An exposed strand offers a binder mostly backbone, whose amides and carbonyls need partners in the right register, while a helix and loop beside it present aromatic, acidic and aliphatic side chains close together. Matching both kinds of surface at once is the problem at this site on a bacterial DUF3850 domain-containing protein. All structures and binding effects described here are computed, and only experiments could confirm them.

Target sequence: MMTHNLKTLPVYFNRVWELEKQFEIRKNDRGFQTGDKLRLEEWTEKDGYTQRFIECTVKYVLHGFEGLTDGYVALGIEINSCVS

Starting minibinder, 72 residues: DLERYMRRAKHTFESAKARKPSLAGATLHLELKGNSLVIEVAANGEEFRVEARDDDGELDEAIRRLDAFLNQ

Co-folded model of the target and the binder:
């Protein structure tokens, strides 16, 4: 099991925060696997980290899909905690 | 219905924090733990914690206690 800390812009962060978005699309530079943990950290260029974060479990990894740019994956996620 | 109450806890916390300057440094931690919602708040050197199962009675009580803590 690996934990991946991911900077997340507010517009995308808020969709997950409001329980509207249950996936992430990311460059697969970390070797994401089912069972891994994600820590989505709200971050802006101007202010840096806002200190809000969401912890999730990767439930599914879609790779090699024609509609994704090469090297990218879609991650199905299950939210475990929200911290503000 | 854990998700609905998770949204309610966030709303309750954010609303109180927006209204009360004394809560400017307050923090919220929500966790989904099996079939339970854990709500933790730290504010003004005090800590609040409740764990409620996915039962509307327990979840309603948890929100009421959270609200009372934030408005003391």
């Amino acid at each position: 099991m690996m934990t991946h800390n991911l900077k997340t812009l507010p517009v995308y962060f808020n969709r997950v925060w409001e329980l509207e978005k249950q996936f992430e699309i990311r460059k697969n530079d970390r070797g994401f696997q089912t069972g891994d943990k994600l820590r989505l950290e709200e971050w802006t260029e101007k202010d840096g980290y806002t200190q809000r974060f969401i912890e999730c479990t990767v439930k599914y990894v879609l790779h090699g899909f024609e509609g994704l740019t090469d090297g990218y994956v879609a991650l199905g996620i299950e939210i475990n905690s929200c911290v503000s | 219905d854990l998700e609905r109450y998770m949204r309610r806890a966030k709303h309750t916390f954010e609303s109180a924090k927006a209204r009360k300057p004394s809560l400017a440094g307050a923090t919220l931690h929500l966790e989904l733990k099996g079939n339970s919602l854990v709500i933790e708040v730290a504010a003004n050197g005090e800590e609040f914690r409740v764990e409620a199962r996915d039962d509307d009675g327990e979840l309603d009580e948890a929100i009421r206690r959270l609200d009372a803590f934030l408005n003391q």

The target's strand runs from I79 to S84, and the neighbouring patch includes W17 and E18 on the helix and L19 in the loop. The binder lays its first strand along the former and its first helix over the latter. Each trial makes one or more mutations in the template, meaning the best design so far, and is compared with it.

Trial 1, E31H in the binder's first strand, is predicted to impair binding. The glutamate rests against target S81, and the histidine does the same. The mutation trades a flexible acid for a mostly neutral ring, but the unchanged contact does not explain the loss. E31 stays.

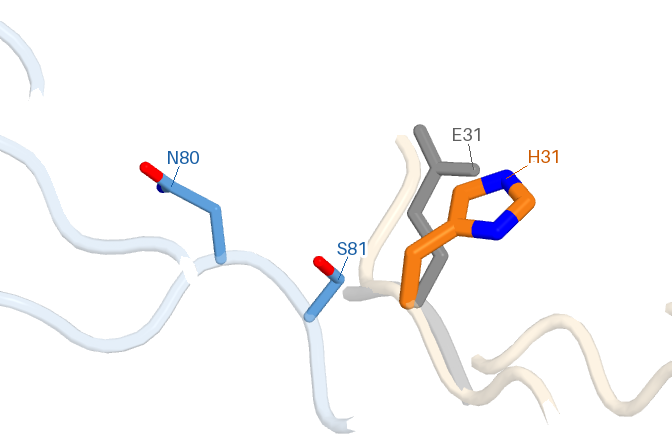
E31H beside target N80 and S81, with the old side chain in gray, the new one in orange and target residues in blue. In every panel, a dashed line is a polar contact in that particular model; the description keeps to bonds found in a majority of the models.

Trial 2 puts R7F in the first helix and underperforms in silico. The template's arginine lies against target L19, whereas the phenylalanine variant cannot be placed reliably on the target. A leucine neighbour might seem to invite an aromatic group, but this position may suit a polar or less rigid side chain.

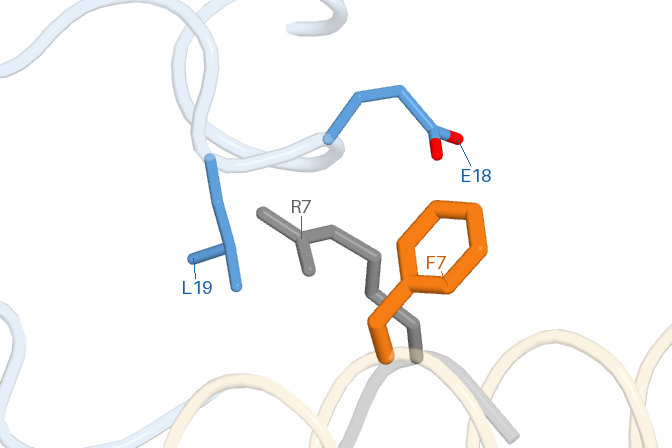
R7F with target E18 and L19.

In trial 3, E3I, a turn earlier on that helix, is predicted to impair binding. Both glutamate and isoleucine lean on target L19, so the added hydrophobicity brings no new partner. Isoleucine branches at its beta carbon and cannot hydrogen-bond through its side chain, either of which could be a drawback near the start of a helix.

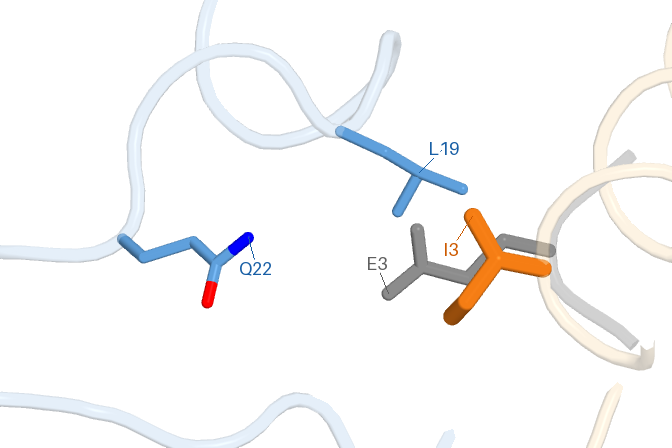
E3I with target L19 and Q22.

Trial 4, the loop mutation A26Q, underperforms badly in silico. Alanine only grazes target S84, yet with glutamine the binder's position becomes uncertain. So slight a contact hardly explains the effect. One possibility is that the loop needs a small residue to lead into the first strand.

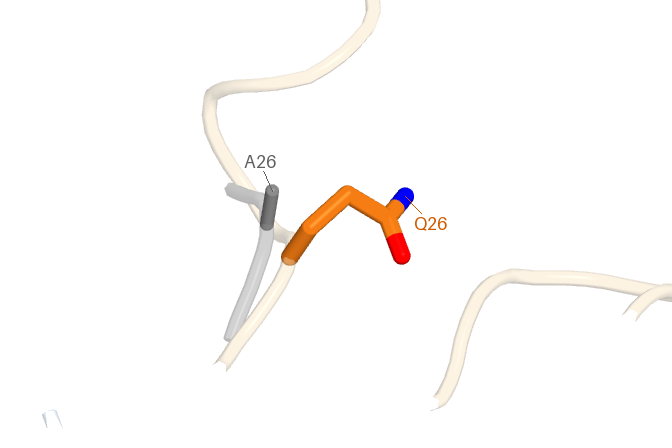
A26Q in the binder's loop, with no target residue near enough to draw.

Trial 5 combines R7N/K10F/E14W on the first helix and is predicted to impair binding severely. In the template, R7 touches target L19, K10 hydrogen-bonds to the backbone of target W17 while lying against W17 and C82, and E14 also hydrogen-bonds to W17. The variant has no dependable bound arrangement. Replacing polar groups with bulky rings plausibly disrupts the fit around W17, although this trial cannot apportion the blame.

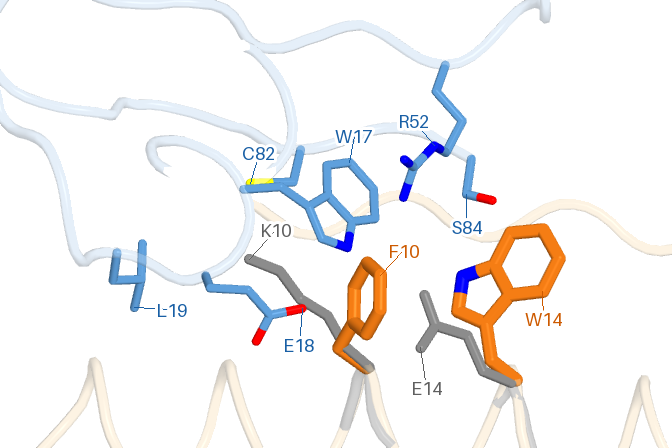
K10F/E14W laid onto the template's pose, with target W17, E18, L19, R52, C82 and S84.

Trial 6, L32F in the first strand, is predicted to improve binding. Before and after, the residue pairs with target N80 through a main-chain hydrogen bond, so the contacts do not account for the gain. The larger ring may fill space better and steady this end of the strand. L32F is carried into the template.

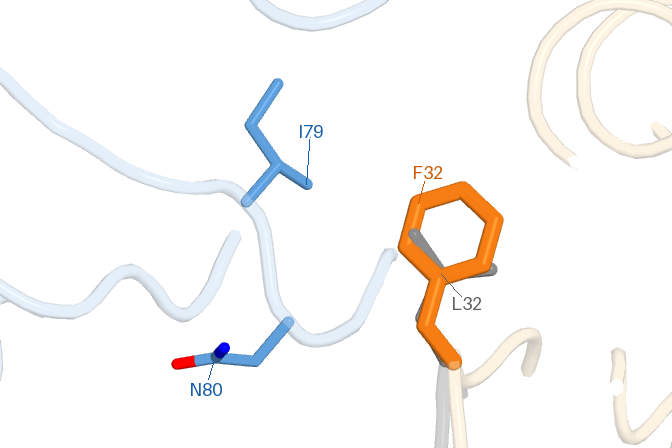
L32F with target I79 and N80.

With R7E/L28G/F32N, trial 7 underperforms by a wide margin in silico. The template has R7 against target L19, and the backbones of L28 and F32 bonded to target S84 and N80, respectively. None of these contacts can be assigned with confidence in the variant. Glycine and asparagine can still make backbone bonds, but they are poor strand formers and remove hydrophobic bulk, while glutamate at position 7 might repel target E18. Any of these effects could contribute.

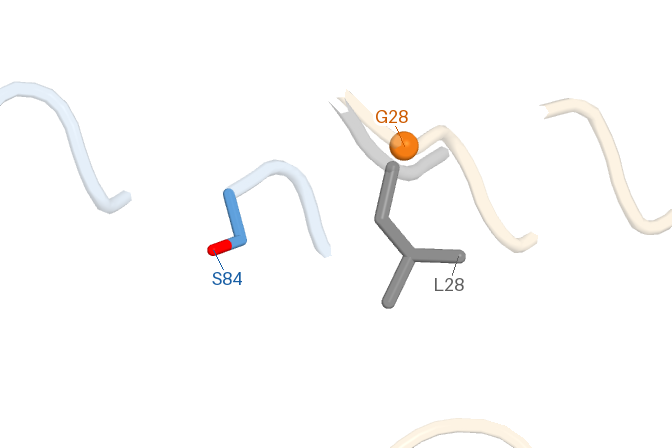
L28G with target S84.

Trial 8 makes K10I in the first helix, which is predicted to impair binding greatly. Lysine's long hydrocarbon stem suits its contacts with target W17 and C82, and its amine can donate the hydrogen bond to the W17 backbone. Isoleucine has neither that reach nor a side-chain donor, and the modelled complex becomes ill defined. Hydrophobic character alone appears insufficient here.

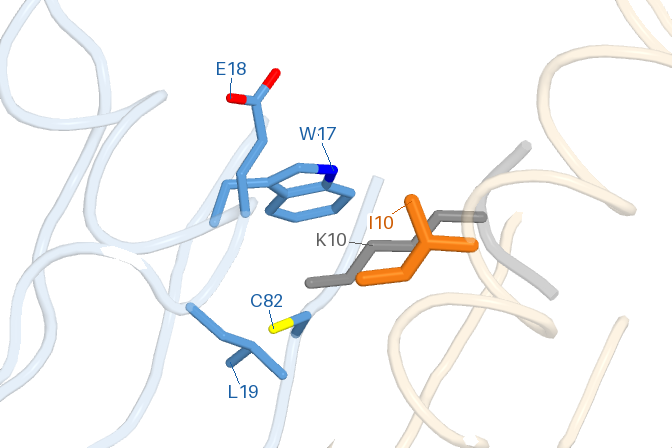
K10I with target W17, E18, L19 and C82.

Trial 9, I63V in the second helix, leaves predicted binding essentially unchanged. Neither residue is in sustained contact with the target, and the binder seems to tolerate a side chain shorter by one carbon. The template keeps I63.

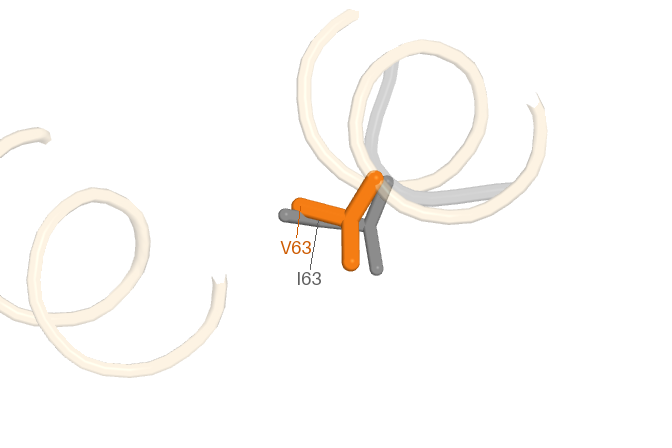
I63V in the binder's second helix, with no target residue close enough to show.

In trial 10, L28M in the first strand performs on a par with the template in silico. Methionine preserves leucine's main-chain hydrogen bond with target S84. A hydrophobic side chain of similar size probably supports the strand about equally well, and L28 is retained.

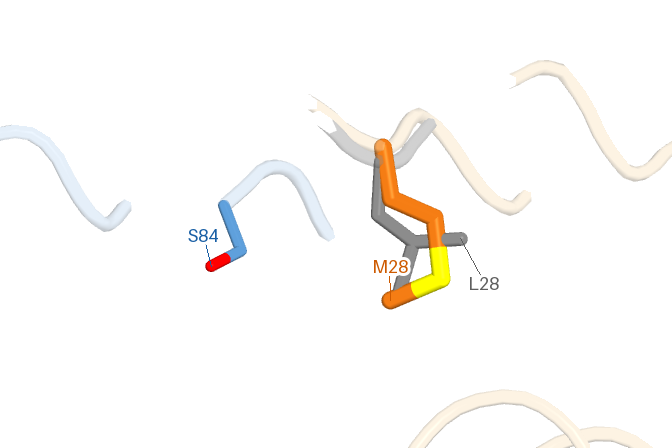
L28M with target S84.

Trial 11, E14D on the first helix, is predicted to impair binding. Glutamate hydrogen-bonds to target W17 and forms a salt bridge with target R52, despite sitting near the like charge of target E18. Aspartate keeps the charge but holds no lasting contact with the target. Being one methylene shorter, it probably cannot reach those partners.

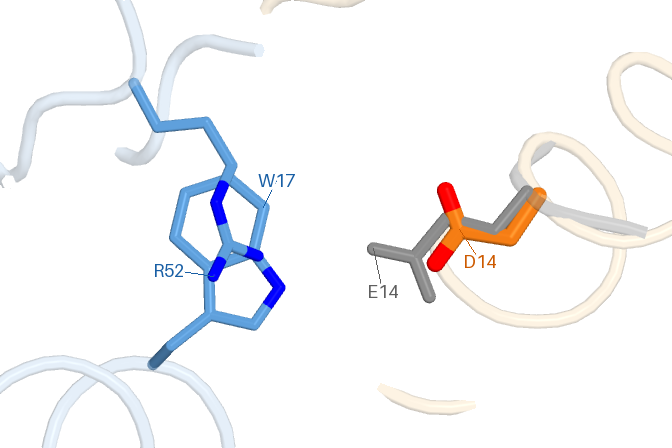
E14D with target W17 and R52.

Trial 12 makes R7N alone and outperforms the template in silico. Asparagine keeps arginine's contact with target L19 and adds a hydrogen bond to the backbone of target E18. A turn along the helix, binder H11 also gains a hydrogen bond to E18. The short amide seems to fit this spot closely, and may let the helix settle against the target. R7N joins L32F in the template. The loss in trial 5 therefore probably arose from K10F, E14W or the combination.

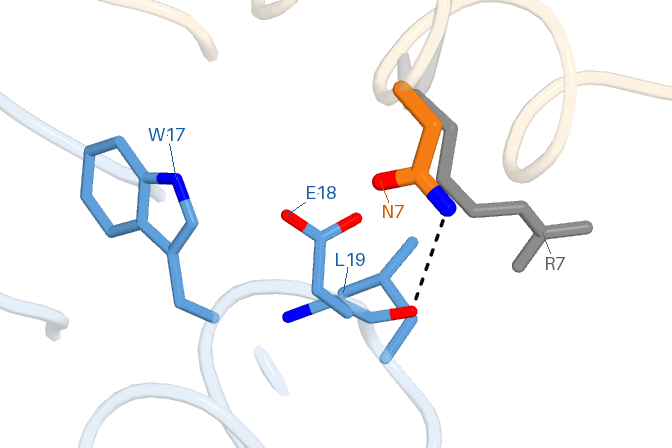
R7N with target W17, E18 and L19.

A26N, the loop mutation of trial 13, is predicted to impair binding sharply. Alanine's glancing contact with target S84 gives way to a complex with no clear geometry. As with glutamine, the contacts say little about why. Both amides are larger and more polar than alanine, which suggests a constraint within the binder's own loop.

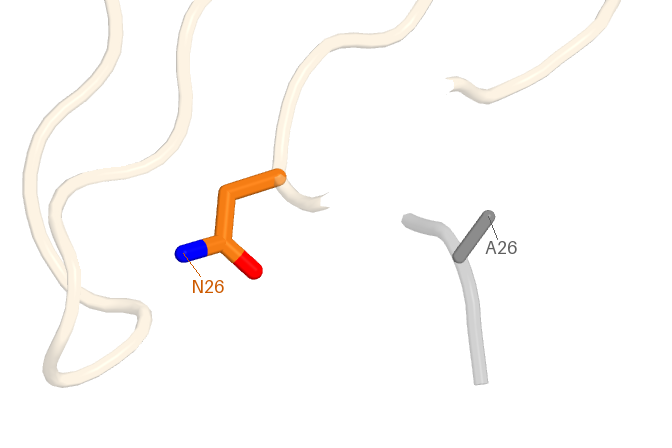
A26N laid onto the template's pose, with no target residue within drawing distance.

Trial 14, E3R/N7R/L30I across the first helix and strand, underperforms markedly in silico. Position 3 still touches target L19, and position 30 still pairs with the backbone of target C82. Arginine at position 7 gains a salt bridge to target E18 but gives up asparagine's backbone hydrogen bond and its contact with L19. Undoing R7N probably costs something, and branched I30 might disturb the strand's packing, but the effects are not separated. A new salt bridge does not guarantee a better prediction.

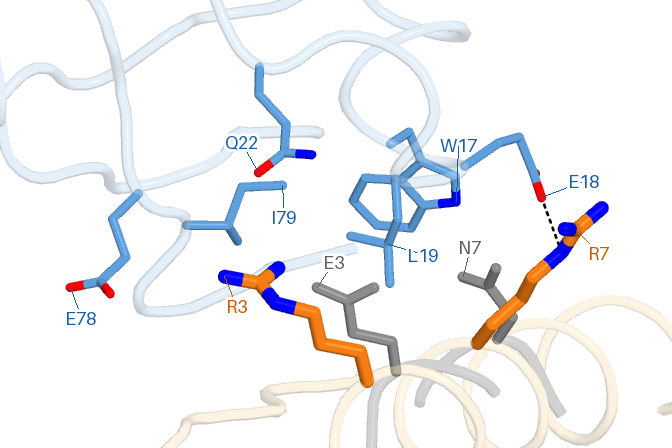
E3R/N7R with target W17, E18, L19, Q22, E78 and I79.

Trial 15, E3R/H11R/H29K across the same helix and strand, is predicted to improve binding. R3 keeps glutamate's contact with target L19 and adds a hydrogen bond to its backbone. R11 turns histidine's hydrogen bond with target E18 into a salt bridge, and K29 rests on target V83 as histidine did. Long, positively charged donors plausibly complement the backbone carbonyl and carboxylate here, though no single mutation can be credited. E3R also appeared in trial 14 without that backbone bond, so its role may depend on its neighbours. All three mutations enter the template.

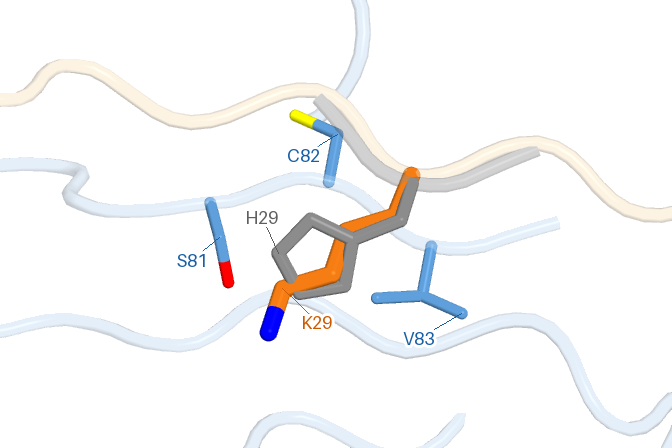
H29K with target S81, C82 and V83.

Trial 16 introduces M6R in the first helix and underperforms heavily in silico. Methionine, which touched target C82 in the starting design, lies against target L19 in this template. With arginine, no convincing placement of the binder emerges. A charged group is probably costly in this nonpolar part of the interface, and M6 stays.

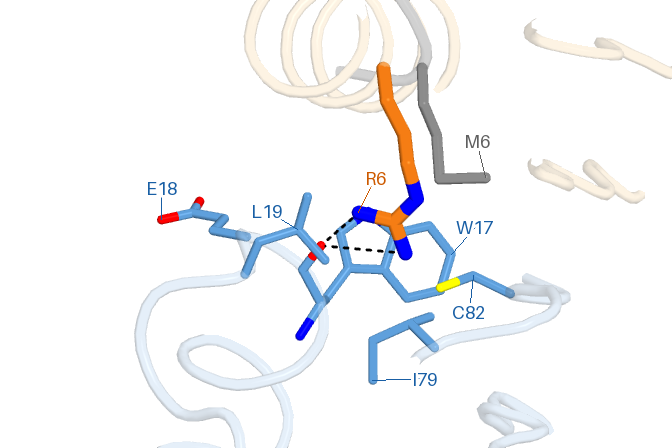
M6R with target W17, E18, L19, I79 and C82.

The best design overall comes from trial 15 and carries E3R/R7N/H11R/H29K/L32F. It far outperforms the starting design in silico, and its interface is predicted with confidence.

Final sequence: DLRRYMNRAKRTFESAKARKPSLAGATLKLEFKGNSLVIEVAANGEEFRVEARDDDGELDEAIRRLDAFLNQ

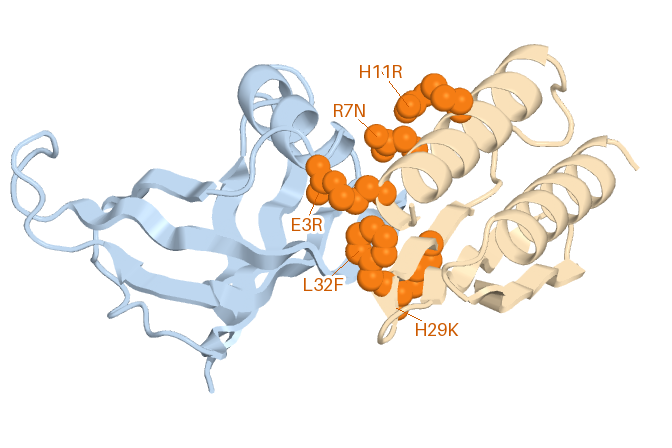
The final complex, with the target in pale blue, the binder in pale orange and the side chains that differ from the start as orange spheres.

For this target, the predictions favor a binder strand whose positions 28, 30 and 32 pair with the backbone of target S84, C82 and N80. Hydrophobic side chains suit these positions: leucine or methionine at 28, leucine at 30 (never varied alone), and phenylalanine over leucine at 32. Between them, lysine at 29 lies against target V83, and glutamate is preferred to histidine at 31, beside target S81.

On the binder's helix, the predictions favor side chains that both touch the target's hydrophobic groups and donate hydrogen bonds to its backbone: R3 to target L19, N7 to target E18 and K10 to target W17. Binder R11 answers the charge of E18, while M6 supplies nonpolar contact. Glutamate is preferred to aspartate at 14, although it is not among the final design's contacts. The changes to avoid are isoleucine at 3 or 10, phenylalanine or a return to arginine at 7, arginine at 6, larger amides in place of A26, and probably poor strand formers at 28 and 32.